# Antibody replacements against a GIY-YIG domain protein

The target is a bacterial GIY-YIG domain-containing protein: MQYYVYMLRSLKDNNLYVGISHNPSIRVTQHNAGKTSSTKSRRPFVLIYKELYPSRIEAREREKYLKSYAGSKEKMQILENIGV

The starting antibody Fv, numbered sequentially along its heavy (H:) and light (L:) chains, is: VH: QVQLLESGGKLVKPGGSLRLSCAASGFKFGLHRLIWIRQAPGKGLEWISYINGKIGYTIYADSLMGRFTISRDNAKNSLYLQMNSLRTEDTAVYYCARKTMIGTKTGVWTLVIDHWGQGTLVTVSS VL: DIVMTQSPLSLPVTPGEPASISCRSSQSLKFDDEVDLLEWYLQKPGQSPQLLIYLASNRASGVPDRFSGSGSGTDFTLKISRVEAEDAGVYYCMQALHTPHTFGGGTKVEIK

Structure prediction before any mutation:
Amino acid sequence: MQYYVYMLRSLKDNNLYVGISHNPSIRVTQHNAGKTSSTKSRRPFVLIYKELYPSRIEAREREKYLKSYAGSKEKMQILENIGV
Amino acid sequence: QVQLLESGGKLVKPGGSLRLSCAASGFKFGLHRLIWIRQAPGKGLEWISYINGKIGYTIYADSLMGRFTISRDNAKNSLYLQMNSLRTEDTAVYYCARKTMIGTKTGVWTLVIDHWGQGTLVTVSS
Amino acid sequence: DIVMTQSPLSLPVTPGEPASISCRSSQSLKFDDEVDLLEWYLQKPGQSPQLLIYLASNRASGVPDRFSGSGSGTDFTLKISRVEAEDAGVYYCMQALHTPHTFGGGTKVEIK
């Protein structure tokens, strides 16, 4: 089953949020409605990037990598490649 | 040059076992997802097994019934398929192939098959 | 498993004329209401398959503009606007929505 790894940008602090979802467009709406306590204070968010993976396990592995200190360089490279 | 070269295909009897190898060169092997695909004589392509590069997560076609095991040795740039309890319907050319992440202009990225080996023939017959 | 059905099985084409290949899936390949997880591959005689189209309509790098993919849900089409001799081979569609990923039976394009 396919999953997205997606990236949001906070318009409040200009930093990123990484998550996994079947539908990132719905998830960003839920974040902006305050449904997620860990992101509530950072609203509003915009969806800027998404990657498809053939399994939830692989999407989770990628999410953990992008959230880690080791993944910080790659997140910045992604931002440069997409122009945001 | 990206290259994938399968080997180990031969004639085996039903119930037998066989290990196929795929030697890779020209790319960072440990970073790439790999698959086995087969094509029975006069038939189409059948996806059979998949292995992730970093964490080694595997997926199998249900039709294999647990008889095949995909593995990799990143130090040797090699992919393997261990085939057990072989049946006549397993007769096919077996391809190894590489997946890579490709993106659209709208920011959607997905895995596709970008290189295939030349194949190795497995014949299962009395 | 998702069954992929291609038509026609064989397609003789005069050089310079268009060609159209149909692919149908037993269930929708739509994911997240935005993308269709359908790919097209070409296996030229004596060669390994090569990617032509991904996400139903996106050409892979180096694929000529004469190739186009269209369709959504369960019905997909690959078109070649002006067939050239080098386009001969077997064309396969493949669904990438659910493992095992499954191929269509193939369409053999022959140059008359």

All structures and binding outcomes here are predictions, with no experimental measurements behind them.

1. What's the verdict on L:D32→G? Neutral: predicted binding is about the same, so the starting design remains the reference. In CDR-L1, the aspartate rests against target Y4 and N23 and forms a salt bridge with target K50. Glycine gives these up but hydrogen-bonds to N23 through its backbone. Elsewhere, H:K54 pairs with target E61 and L:F31 reaches target Y3, which may offset the loss.

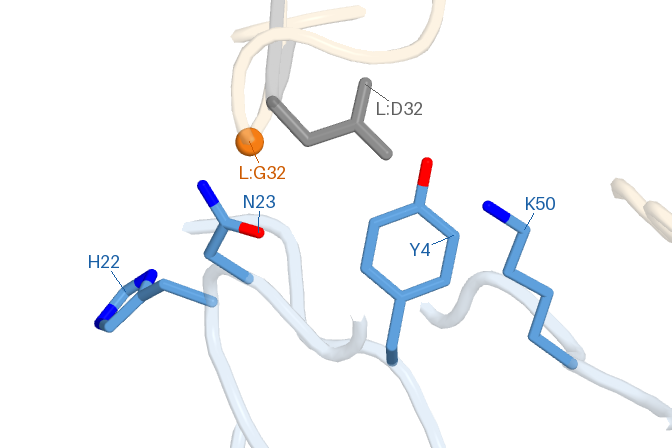
L:D32→G beside target Y4, H22, N23 and K50, with the old side chain gray, the new one orange and target residues blue. Here and below, any dashes link polar atoms that lie close in one sampled model; some don't hold up in repeat predictions, and the text doesn't count them.

2. Does H:Y57→T/H:T110→I/L:E34→I/L:L37→W favour or disfavour complex formation? It is predicted to disfavour it strongly, and no reliable binding pose emerges. In the reference, H:Y57 covers target S55, I57 and E58, H:T110 meets L52, L:E34 pairs with K50 and L:L37 touches Q2. Losing an aromatic surface, removing a charge or adding bulk could each be responsible.

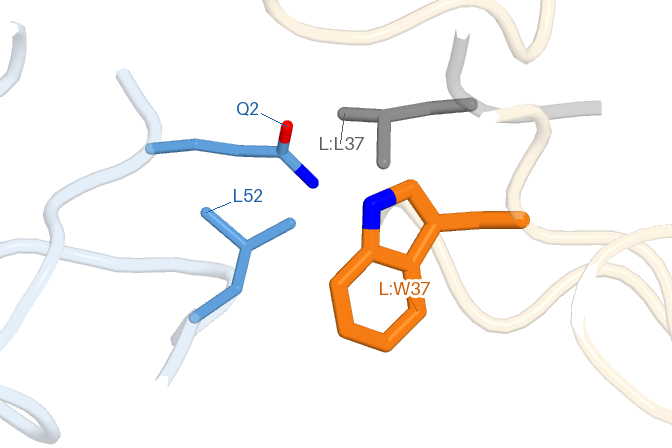
L:L37→W with target Q2 and L52.

3. Does the H:L31→N/H:Y57→K/L:F31→H variant outperform the reference? No, its predicted binding is far weaker, and its position on the target is uncertain. H:L31 has no lasting contact to lose, but L:F31 nestles among target Q2, Y4, H22 and L52. Polar histidine may suit that spot poorly, and flexible lysine may not replace the flat ring of H:Y57. The trial cannot separate these effects.

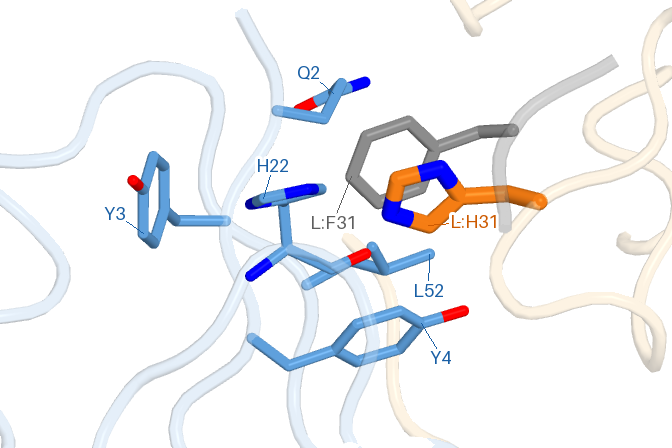
L:F31→H among target Q2, Y3, Y4, H22 and L52.

4. Is H:Y50→F likely to hurt the interaction? Yes, it likely hurts a great deal, leaving no convincing pose. This CDR-H2 tyrosine lies against target P54 and E58 and hydrogen-bonds to E58, a helix residue. Phenylalanine keeps the ring and drops only the hydroxyl, which suggests that the hydrogen bond is important and nonpolar contact alone is insufficient.

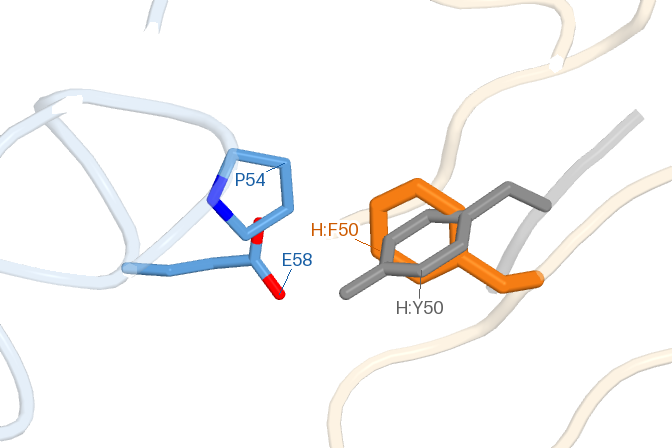
H:Y50→F next to target P54 and E58.

5. Would you expect H:R33→E/H:Y50→N/L:V35→L/L:L97→F to destabilise the complex? Yes, it is likely less stable, and cannot be modelled with confidence. H:R33 leans on target Y53 and forms a salt bridge with E58, so glutamate could bring like charges together. Asparagine also removes the ring of H:Y50 and much of its reach. The original light-chain residues only graze the target, and no replacement can be blamed individually.

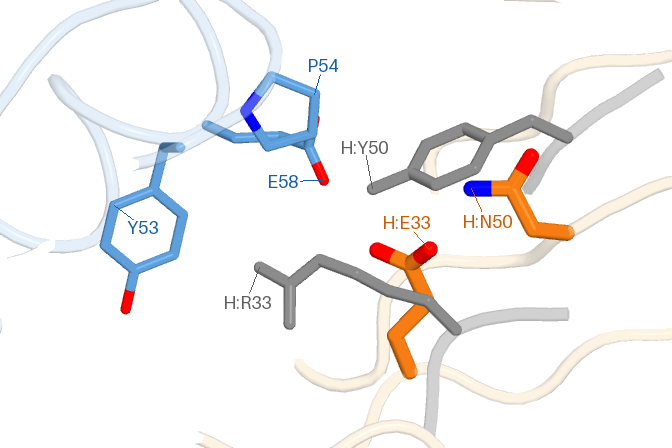
H:R33→E and H:Y50→N near target Y53, P54 and E58.

6. What's the verdict on L:L55→R? Predicted binding is essentially unchanged, and the reference stays. The CDR-L2 leucine only brushes target L52, and arginine finds no lasting partner, so the position seems peripheral. Other contacts shift without net benefit: H:K54 pairs with target E61, H:M101 meets E51 and the L:L97 backbone bonds to Q2, while L:L37 leaves Q2.

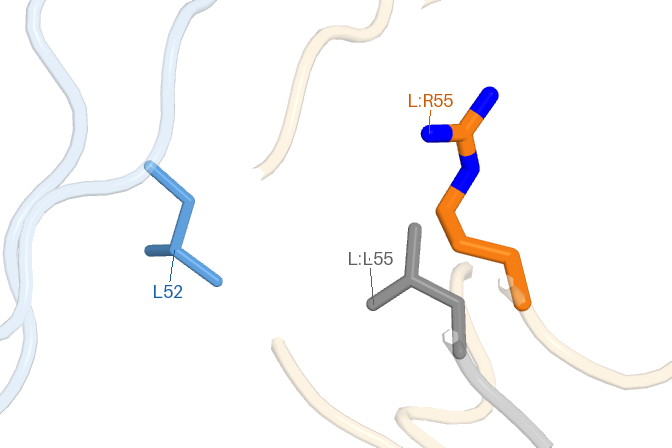
L:L55→R near target L52.

7. Does H:K99→M/H:W109→Y/L:H101→Y favour or disfavour complex formation? It is predicted to favour it strongly, and this variant becomes the reference. In CDR-H3, tyrosine at H:109 preserves tryptophan's contacts with target Y49 and E51 and its backbone hydrogen bonds to the strand residues K50 and L52. In CDR-L3, L:Y101 hydrogen-bonds to target Q2, perhaps because it reaches farther than histidine, which had no stable contact. H:99 has no regular partner on the target before or after. H:I55 also gains contact with target E58, and H:I59 with P54. The new bond is a plausible contributor, but the credit belongs to the set.

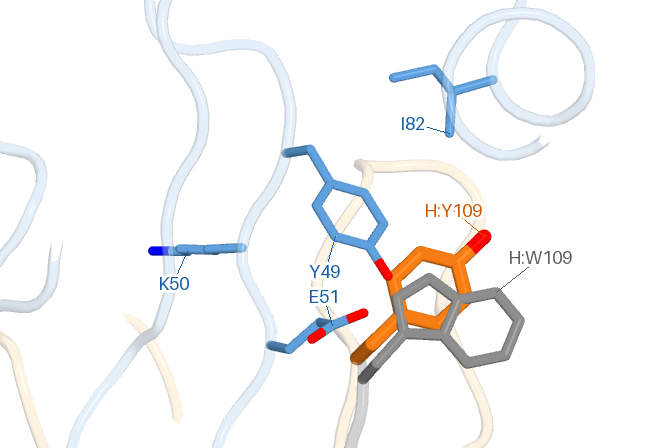
H:W109→Y with target Y49, K50, E51 and I82.

8. Does H:Y50→A/H:Y57→R/H:Y109→E/L:E34→D outperform the new reference? No, it is predicted to fall far short, with no dependable pose. The tyrosines at H:50 and H:57 no longer offer rings to the region around target E58. Glutamate at H:109 would put an acid near target E51, and the shorter aspartate at L:34 may struggle to reach K50. Any of these could contribute.

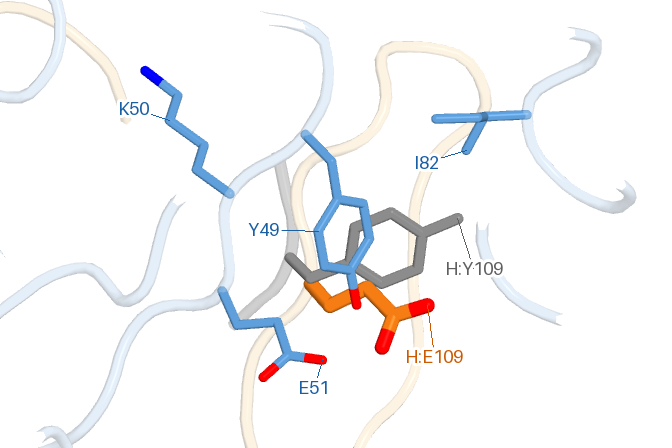
H:Y109→E with target Y49, K50, E51 and I82.

9. Is L:D32→G likely to hurt the interaction in this newer background? Yes, severely: predicted binding drops and the pose becomes uncertain. The aspartate now hydrogen-bonds to target Y4, besides touching N23 and pairing with K50, so glycine may have more to lose than in trial 1. A replacement tolerated in one design needs retesting once other positions change.

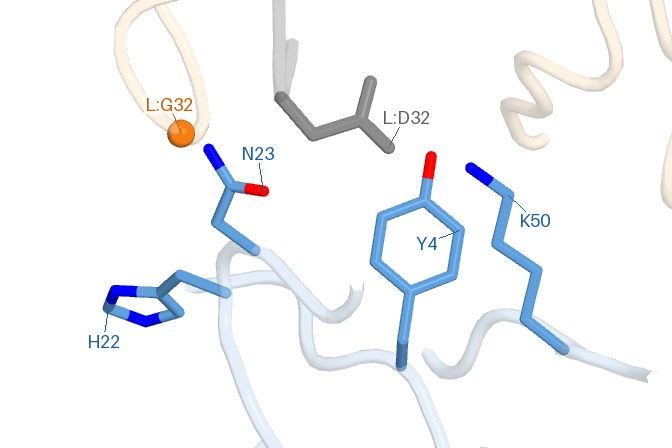
L:D32→G beside target Y4, H22, N23 and K50.

10. Would you expect H:K54→R/L:D32→I/L:L37→H to destabilise the complex? Yes, it is likely much less stable, and no clear pose is found. Arginine keeps the charge with which H:K54 pairs with target E61. Isoleucine, however, can reproduce neither the salt bridge nor the side-chain hydrogen bond of L:D32, and histidine adds polarity where L:L37 meets target Q2 and L52. Trial 9 makes the lost aspartate a reasonable suspect, though it is not isolated here.

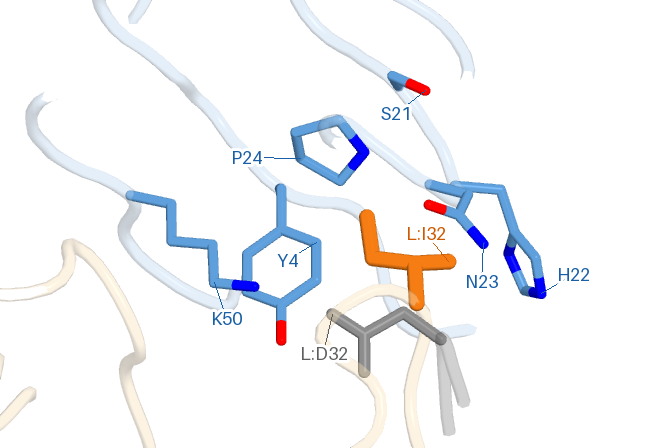
L:D32→I overlaid on the earlier design's pose, with target Y4, S21, H22, N23, P24 and K50.

11. What's the verdict on L:D32→K? Very unfavourable, with much weaker predicted binding and no trustworthy pose. Lysine would place a positive charge beside target K50, where aspartate supplied a negative one. Since uncharged glycine also fares badly in this background, losing the aspartate's interactions may be explanation enough, with repulsion a possible extra cost.

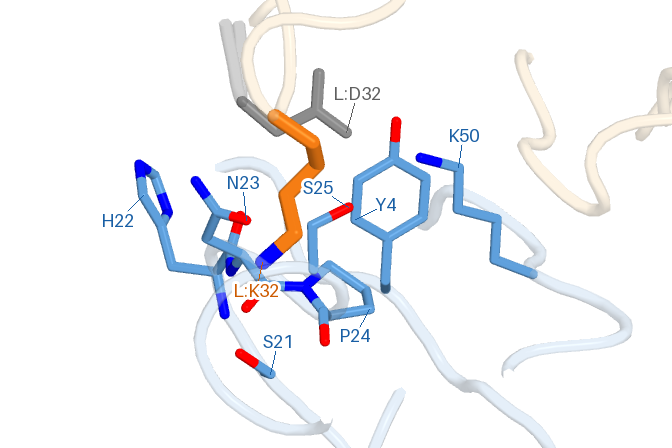
L:D32→K overlaid on the earlier design's pose, with target Y4, S21, H22, N23, P24, S25 and K50.

12. Does H:R33→Y/H:I55→R/L:F31→Q/L:E34→Y favour or disfavour complex formation? The prediction is heavily against it, and the binder has no settled placement. The set removes the salt bridges from H:R33 to target E58 and from L:E34 to target K50. It also swaps out the nonpolar H:I55, which lies along target E58 and E61, and the L:F31 ring beside target Y4 and L52. Which loss matters most is unresolved.

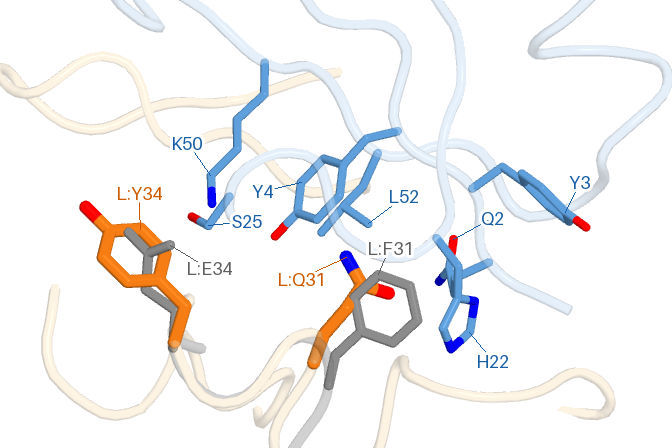
L:F31→Q and L:E34→Y overlaid on the earlier design's pose, with target Q2, Y3, Y4, H22, S25, K50 and L52.

13. Does H:H32→Y/L:D36→N/L:L97→Y/L:H98→Q outperform the reference? Yes, it is predicted to bind better, and it becomes the reference. The gains in contact centre on target Q2: L:Y97 makes a backbone hydrogen bond where leucine only skimmed it, and L:Q98 now touches it lightly, although L:L37 loses touch with it. H:32 and L:36 make no sustained contact in either form, so any effect from them is probably indirect.

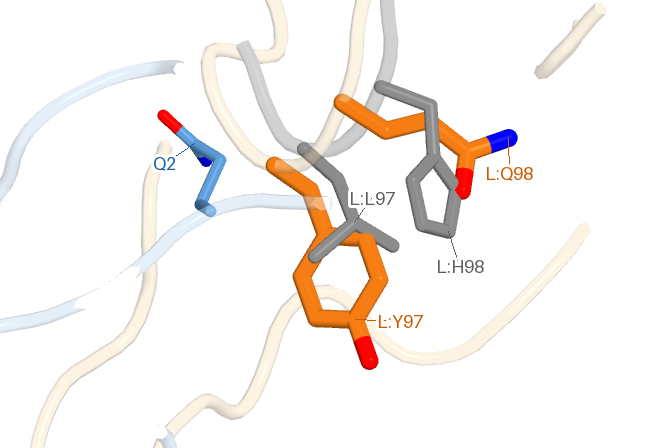
L:L97→Y and L:H98→Q beside target Q2.

14. Is the reversion L:Y97→L likely to hurt the interaction? Yes, it likely does, so tyrosine stays. Leucine returns to a faint contact with target Q2, and the backbone hydrogen bond disappears. This isolates tyrosine as a contributor in the current design. Leucine made such a bond in trial 6, so the ring may simply help hold the loop in a suitable position.

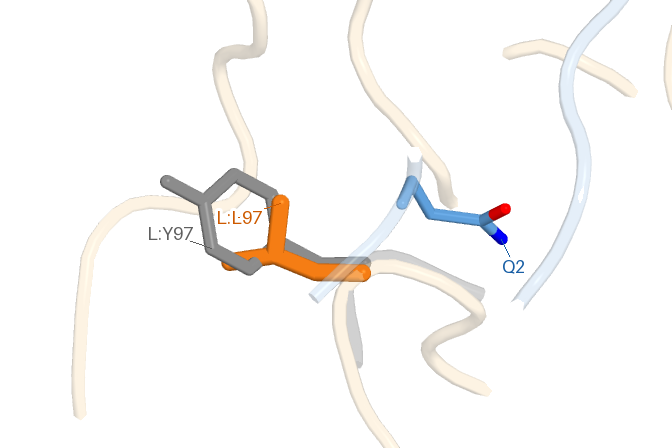
L:Y97→L beside target Q2.

15. Would you expect H:R33→Q to destabilise the complex? No, the complex is likely stabilised, and this variant becomes the reference. Arginine in CDR-H1 rests on target Y53 and forms a salt bridge with E58, whereas glutamine has only marginal contact with either. The salt bridge between H:K54 and target E61 goes too. The contacts don't explain the improvement, although a smaller, neutral side chain might be easier to accommodate at the interface.

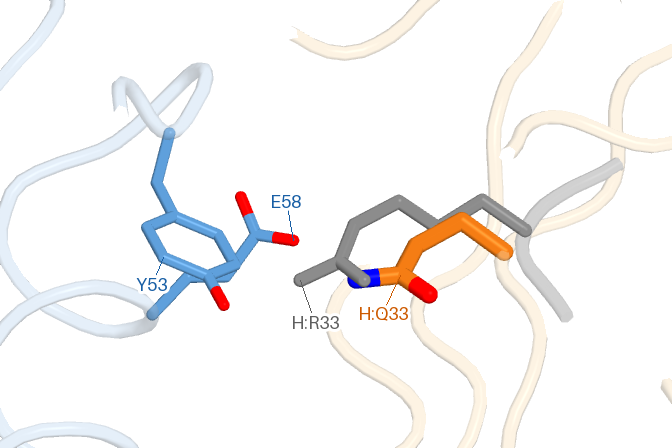
H:R33→Q near target Y53 and E58.

16. What's the verdict on L:T99→G? Unfavourable, with weaker predicted binding, so threonine is kept. It only just reaches target P54, and glycine loses that contact. More tellingly, L:Y101 loses its hydrogen bond to target Q2 and L:D32 its contact with N23. Glycine may loosen CDR-L3 and so disturb residues that do more of the binding.

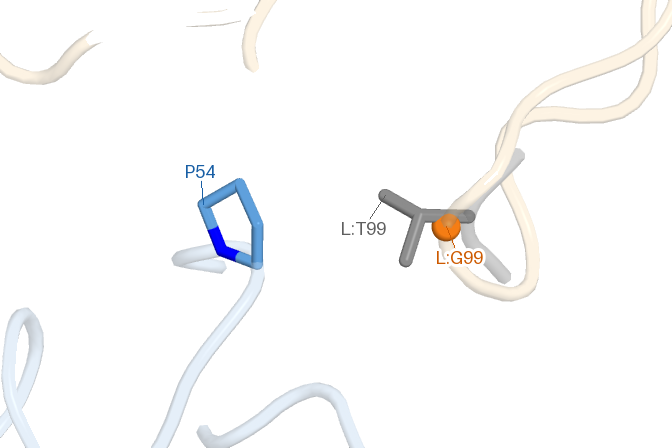
L:T99→G near target P54.

The best design overall comes from trial 15 and is predicted to bind far better than the start, with a confidently modelled interface. It carries H:H32→Y/H:R33→Q/H:K99→M/H:W109→Y and L:D36→N/L:L97→Y/L:H98→Q/L:H101→Y.

Its sequence is: VH: QVQLLESGGKLVKPGGSLRLSCAASGFKFGLYQLIWIRQAPGKGLEWISYINGKIGYTIYADSLMGRFTISRDNAKNSLYLQMNSLRTEDTAVYYCARMTMIGTKTGVYTLVIDHWGQGTLVTVSS VL: DIVMTQSPLSLPVTPGEPASISCRSSQSLKFDDEVNLLEWYLQKPGQSPQLLIYLASNRASGVPDRFSGSGSGTDFTLKISRVEAEDAGVYYCMQAYQTPYTFGGGTKVEIK

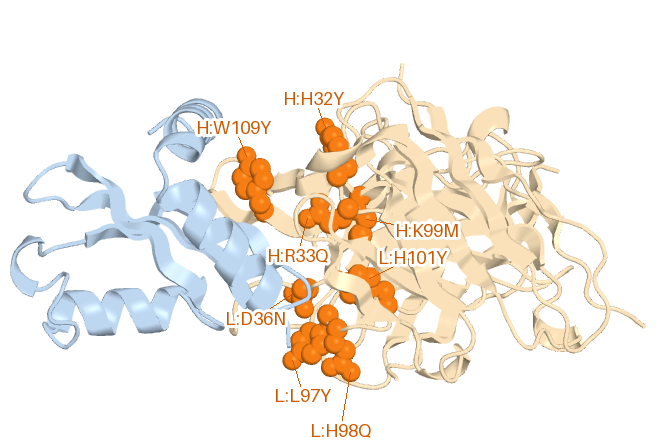
The whole final complex, with the target pale blue, the binder pale orange and side chains that differ from the start as orange spheres.

So what does this target want? Along its Y49–Y53 strand, the predictions favour backbone pairing with H:G107 and H:Y109, with an aromatic side chain at H:109 against target Y49, E51 and I82. At target E58 they favour neutral hydrogen-bond donors, H:Y50 and H:N52, flanked by H:I55 and the ring of H:Y57. Nearby, glutamine is preferred to arginine at H:33, despite the lost salt bridge.

On the light chain, the modelled interface meets target K50 with the acids L:D32 and L:E34, and fits the L:F31 ring beside target Y4 and L52. Target Q2 is held by the backbones of L:A96 and L:Y97 and by L:Y101. The evidence is firmest for H:Q33, H:Y50, L:D32, L:Y97 and L:T99, each tested alone. The predictions argue against removing the H:Y50 hydroxyl, losing or reversing the L:D32 charge in the improved design, putting glycine at L:99, or replacing several established contact residues at once.